Biochemist: What surface does this nanobody cover on its target, a Photobacterium sequence annotated as lysyl-tRNA synthetase, possibly a single domain?

Target: MKLSQLKHWLKSSEGQIPKCVLTSYAGQSDYLMEIEYKHQLAPLKNEQDEMLYFQSIEQVKSLLRPLGITSVVLRIIDPYDEFSPDGQLSTCREDMIISL

Starting nanobody: EVQLVESGGGLVQPGGSLRLSCAASGRTDSILVVGWFRQAPGQEREFVALIIWFTGKTDYSDSAKGRFTISRDNAKNTVYLQMNSLKPEDTGVYFCAAIVSGLRPSTYWGQGTQVTVSS

In silico complex, binder last:
Amino acid sequence: MKLSQLKHWLKSSEGQIPKCVLTSYAGQSDYLMEIEYKHQLAPLKNEQDEMLYFQSIEQVKSLLRPLGITSVVLRIIDPYDEFSPDGQLSTCREDMIISL
Amino acid sequence: EVQLVESGGGLVQPGGSLRLSCAASGRTDSILVVGWFRQAPGQEREFVALIIWFTGKTDYSDSAKGRFTISRDNAKNTVYLQMNSLKPEDTGVYFCAAIVSGLRPSTYWGQGTQVTVSS
Repeated sequence: MKLSQLKHWLKSSEGQIPKCVLTSYAGQSDYLMEIEYKHQLAPLKNEQDEMLYFQSIEQVKSLLRPLGITSVVLRIIDPYDEFSPDGQLSTCREDMIISL
Repeated sequence: EVQLVESGGGLVQPGGSLRLSCAASGRTDSILVVGWFRQAPGQEREFVALIIWFTGKTDYSDSAKGRFTISRDNAKNTVYLQMNSLKPEDTGVYFCAAIVSGLRPSTYWGQGTQVTVSS
């Protein structure tokens, strides 16, 4: 989903705020943002169709607060747990809600 | 939603090299991590290397460090494992795997490609 599409959707949705998921990795400070759209998560992209990455929660706040988005779900992935020999499901951390 | 196809396996002499490919298709913009694993007969599947999709950071098993290199080509949605200085102990089926984002994150595995290091 391009950022311009998200902005347009927020104006037309009359105050409905989509679920926003920030994904990071254990021991990392890089964040990927995804937006719930049509029962799927879609990564947030620029106008060149490139994935948007964030290096801090503060960068995320600076983008989302002006759009009226005041909370996000933080998800931490540990790749070693996800690839365990036991064949576990890929959910490895409890999701957290963070106020922006 | 994501399909993974490995290729590039074969028979090689000790000290030789192979380059494995893992071609991803489907919802490839939802890939979070790609890893290579291997399994010898009668043994459990073991980690070889991984690459974190959006940072490009890599990690390796102790047996792979200094000999193997994981890399990616975003234009082709393909991950490579360059294997150098191959040893008979590297023989096995090599699997590509991906962690894919979603409402429930999921792990997808390829079918595997055989690597045999023998005279």

Structural biologist: It covers strands carrying the target's Tyr25, Glu34 and Arg75, nearby loops, and the stretch from Pro79 to Phe83. Numbering is sequential along each chain. All structures and binding outcomes here are computed, not measured.

Biochemist: True or false: T107S would favor binding over the start, our first reference.

Structural biologist: False; predicted binding is about the same, so the reference stays. In CDR3, Thr107 rests against the target's Phe83, whereas serine, a methyl smaller, only grazes target Glu82, Gly87 and Leu89.

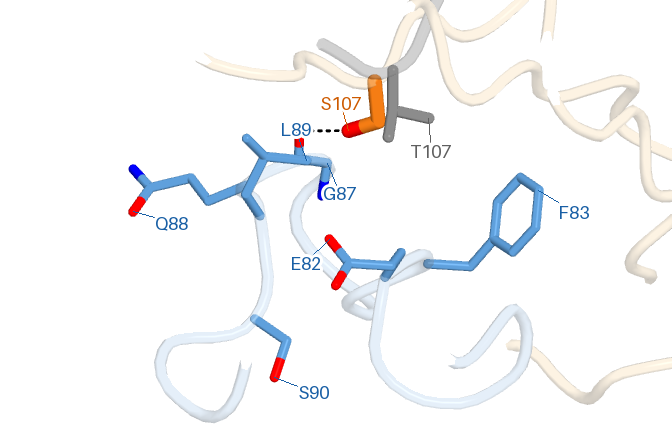
T107S near target Glu82, Phe83 and Leu89, with the old side chain gray, the new orange and target residues blue. Each close-up shows one of several predicted models, with close polar atoms joined by dashes; the description keeps to bonds found in a majority of the models.

Biochemist: I only have budget for improvements. Does D29Y+L50G qualify?

Structural biologist: It doesn't; predicted binding goes down. CDR1's Asp29 has a salt bridge to target Lys45, while CDR2's Leu50 brushes target Pro79 and Tyr80. The variant cannot be placed reliably, and neither substitution can be blamed alone.

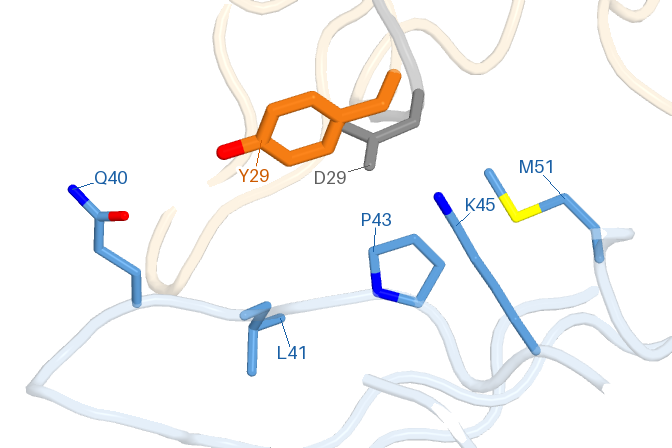
D29Y near target Pro43 and Lys45.

Biochemist: What's the verdict on L32R+P105S?

Structural biologist: Favorable: predicted binding improves, and this becomes the reference. The binder's Leu32, in CDR1, contacts target Thr23 and Tyr25; arginine lies along target Tyr25, Leu32 and Met51 and forms a salt bridge with Glu34. In CDR3, serine gives up Pro105's packing against target Arg75. The new charge pair plausibly helps, but the substitutions arrive together.

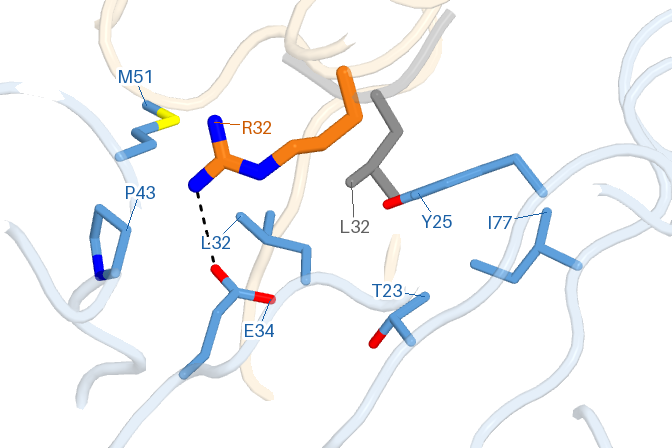
L32R near target Tyr25, Leu32, Glu34 and Met51.

Biochemist: Rate G35R: helps, hurts, or neutral?

Structural biologist: It hurts predicted binding badly. CDR1's Gly35 scarcely meets target Phe83. Arginine reaches that ring and hydrogen-bonds to the target backbone at Pro79 and Asp81, but binder Val33 and Ala97 lose the ring, suggesting crowding.

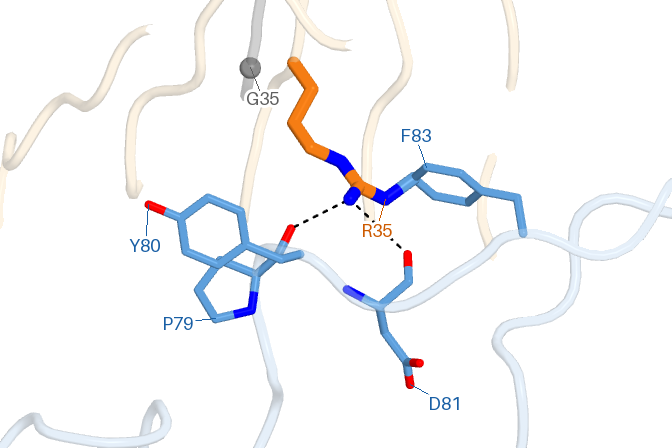
G35R near target Pro79, Asp81 and Phe83.

Biochemist: Is S105R worth synthesizing for tighter binding?

Structural biologist: No, it is predicted to bind worse. Binder Ser105 skims target Ile77 and Glu82. Arginine gains salt bridges to target Glu82 and Asp95 but sits beside Arg75, whose like charge may outweigh them.

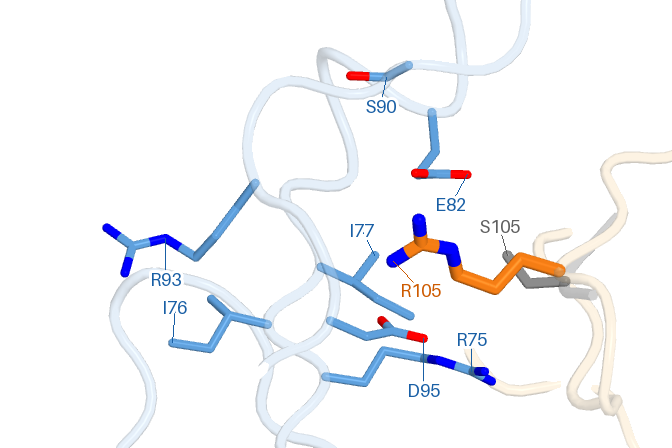
S105R near target Arg75, Glu82 and Asp95.

Biochemist: True or false: relative to the reference, F54L would favor binding.

Structural biologist: False; modeled binding is far worse. CDR2's Phe54 nestles against target Tyr25, Leu32 and Tyr53. That patch probably prefers a broad aromatic ring, though the leucine variant gives no dependable structure to check.

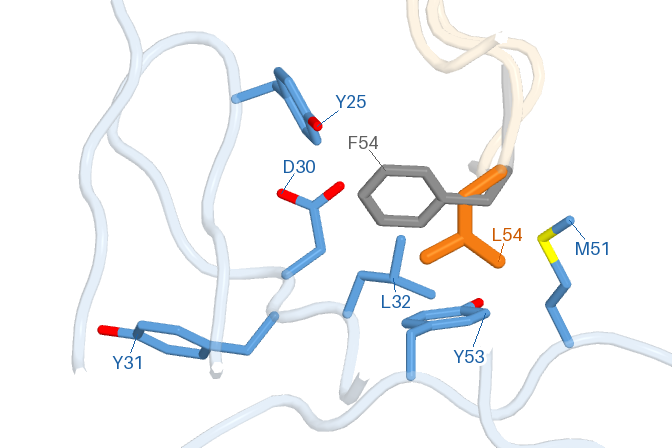
F54L near target Tyr25, Leu32 and Tyr53.

Biochemist: Does D29S+S105T earn a place in my budget?

Structural biologist: No; predicted binding drops. Binder position 29 grazes target Met51 either way, and threonine at 105 adds packing against target Ile77. These contacts don't explain the loss.

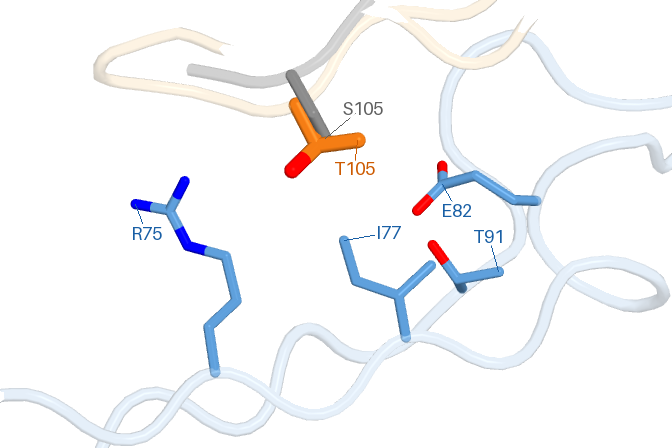
S105T near target Arg75 and Ile77.

Biochemist: What's the verdict on K57R+G102S?

Structural biologist: Unfavorable, with weaker predicted binding. CDR2's position 57 keeps its salt bridge to target Asp30, and CDR3's 102 its backbone hydrogen bond to target Arg75, though binder Thr55 loses target Tyr53. Glycine's flexibility may matter, but its effect isn't isolated.

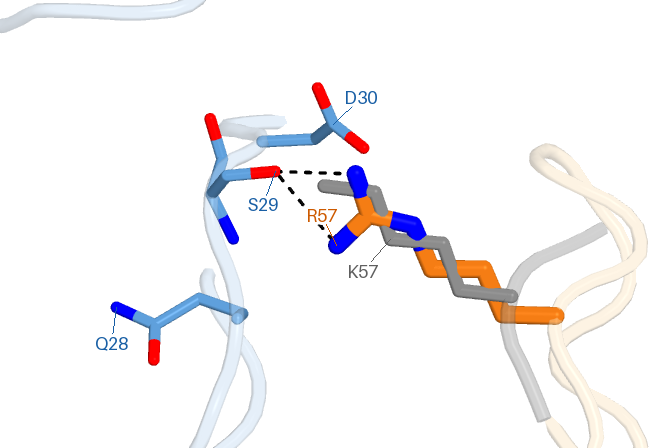
K57R near target Gln28 and Asp30.

Biochemist: Does L103G help, hurt, or do neither?

Structural biologist: It hurts in the prediction. CDR3's Leu103 lies against target Glu36, His39 and Leu41. Glycine forfeits that packing, and neighboring Gly102 loses its hydrogen bond to target Arg75, so the side chain probably anchors the loop.

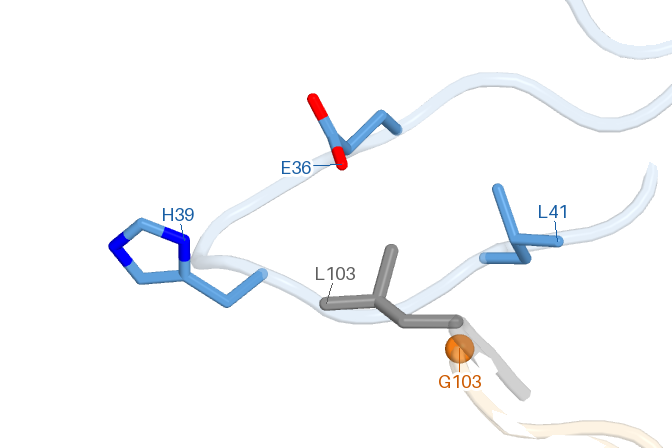
L103G near target Glu36, His39 and Leu41.

Biochemist: Is A97F worth making?

Structural biologist: No, expected binding is far worse. Ala97, at the base of CDR3, already touches target Phe83, so a ring probably won't fit. The variant's placement is too uncertain to confirm that.

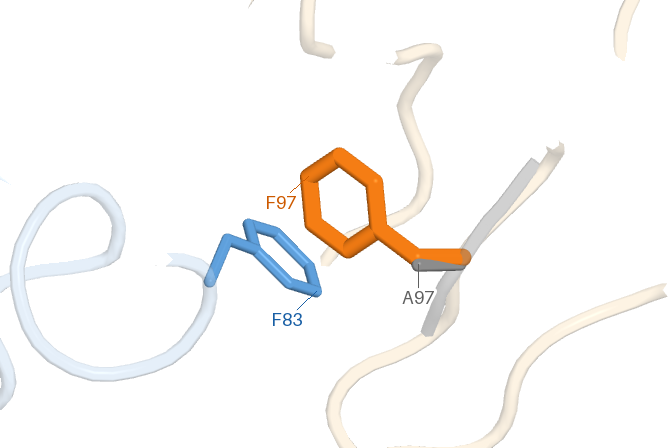
A97F laid onto the reference's pose, beside target Phe83.

Biochemist: True or false: R32Y+G102Y would favor binding.

Structural biologist: False; predicted binding falls sharply, with no trustworthy pose. Tyrosine cannot replace binder Arg32's salt bridge to target Glu34, and bulk at 102 may disturb the backbone bond to target Arg75. Either could be responsible.

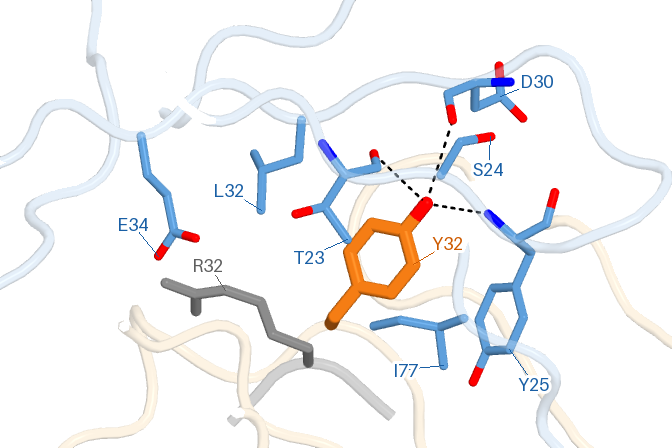
R32Y near target Tyr25 and Glu34.

Biochemist: Does T107V qualify as an improvement?

Structural biologist: It doesn't; predicted binding is flat. Valine resembles threonine in shape, keeps the contact with target Phe83 and adds Glu82, suggesting threonine's hydroxyl contributes little.

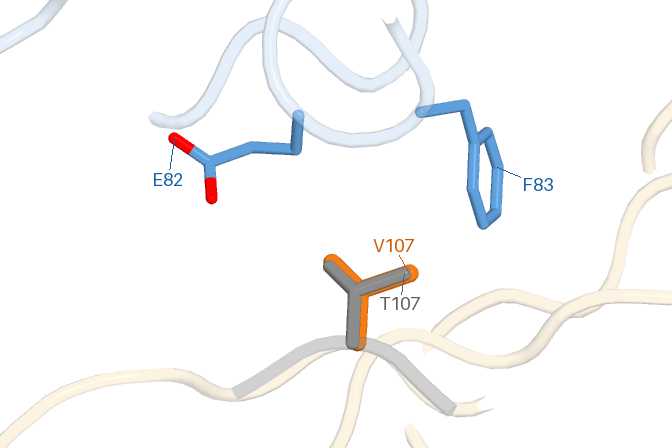
T107V near target Glu82 and Phe83.

Biochemist: Your verdict on G35Y?

Structural biologist: Unfavorable; modeled binding weakens. Unlike glycine, tyrosine presses against target Pro79, Phe83 and Leu89 and hydrogen-bonds to Pro79's backbone. But the nanobody shifts, its Val33 losing target Phe83 and its Phe47 losing target Tyr80. As with arginine, bulk here seems to displace existing packing.

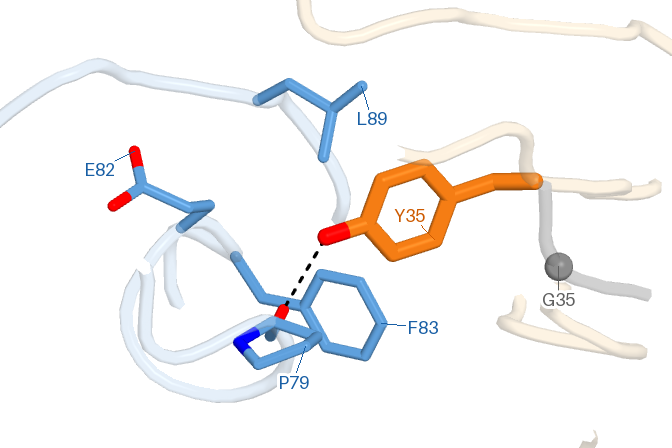
G35Y near target Pro79, Phe83 and Leu89.

Biochemist: How would you rate I52R+A97T?

Structural biologist: Neutral, by prediction. In CDR2, arginine leans on target Tyr25, which Ile52 only brushes, while threonine at 97 retains target Phe83. Elsewhere, a salt bridge to target Lys45 returns and one to Asp30 disappears, perhaps balancing out.

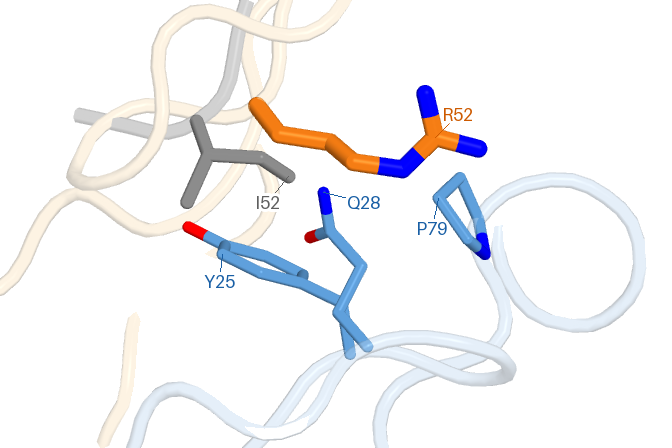
I52R near target Tyr25 and Gln28.

Biochemist: Is T107S worth synthesizing on the current reference?

Structural biologist: Yes, predicted binding improves, making it the new reference. Serine trades threonine's contact with target Phe83 for a hydrogen bond to Glu82's backbone. The same substitution is neutral without L32R+P105S; perhaps losing the nearby proline lets CDR3 settle differently.

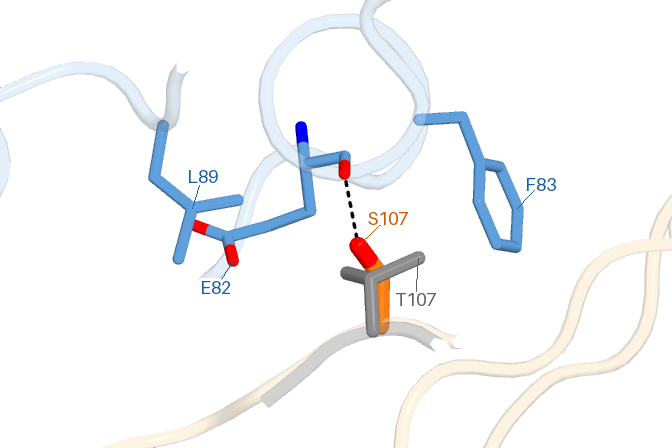
T107S near target Glu82, Phe83 and Leu89.

Biochemist: True or false: W53F would favor binding.

Structural biologist: True, as modeled, and it becomes the reference. Neither ring at this CDR2 position touches the target consistently. Binder Phe54 gains contact with target Asp30, and binder Ile99 with target Ile77, so the benefit may be indirect.

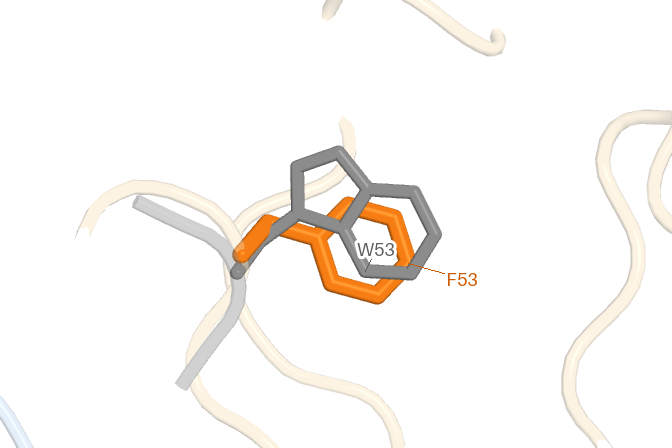
W53F, with no target residue close enough to draw.

Biochemist: Does T55S+S105T merit my budget?

Structural biologist: No; computed binding goes down. In CDR2, serine keeps Thr55's contact with target Tyr53 but loses Asp30. Threonine at 105 again meets target Ile77, which binder Ile99 now loses. Both variants containing S105T fare worse, but neither isolates it.

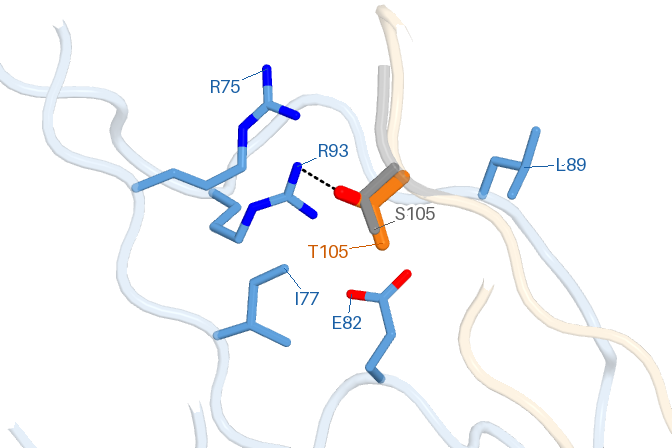
S105T near target Arg75, Ile77 and Glu82.

Biochemist: What's the verdict on L103I?

Structural biologist: Neutral; predicted binding is essentially unchanged. Like leucine, isoleucine covers target Glu36, His39, Gln40 and Leu41 and keeps the backbone hydrogen bond to Arg75. Hydrophobic bulk seems to matter more than branching.

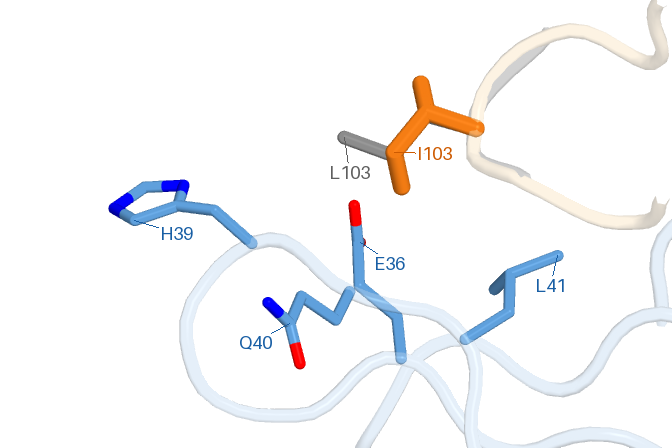
L103I near target Glu36, His39, Gln40 and Leu41.

Biochemist: Which design comes out best?

Structural biologist: The one carrying L32R+W53F+P105S+T107S. It is predicted to bind far better than the start, with moderate confidence in its interface.

Its sequence: EVQLVESGGGLVQPGGSLRLSCAASGRTDSIRVVGWFRQAPGQEREFVALIIFFTGKTDYSDSAKGRFTISRDNAKNTVYLQMNSLKPEDTGVYFCAAIVSGLRSSSYWGQGTQVTVSS

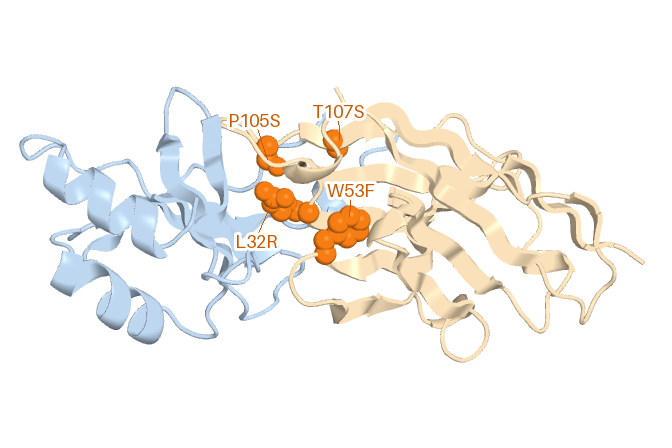
The final complex, target pale blue and binder pale orange, with substituted side chains as orange spheres.

Biochemist: So what does this target want from a binder?

Structural biologist: The predictions favor a hydrophobic cradle for target Phe83, made of binder Phe37, Ala97, Ile99 and Trp109, with glycine at 35 and something small at 97. Across the target's strands, they favor aromatic Phe54, leucine or isoleucine at 103, and Arg32 paired with target Glu34. The best design also keeps Gly102's backbone bonded to target Arg75, with phenylalanine at 53 and serines at 105 and 107.

They disfavor bulk at binder positions 35 and 97, arginine at 105, and trimming 54 or 103. Added contacts can come at the expense of packing already in place.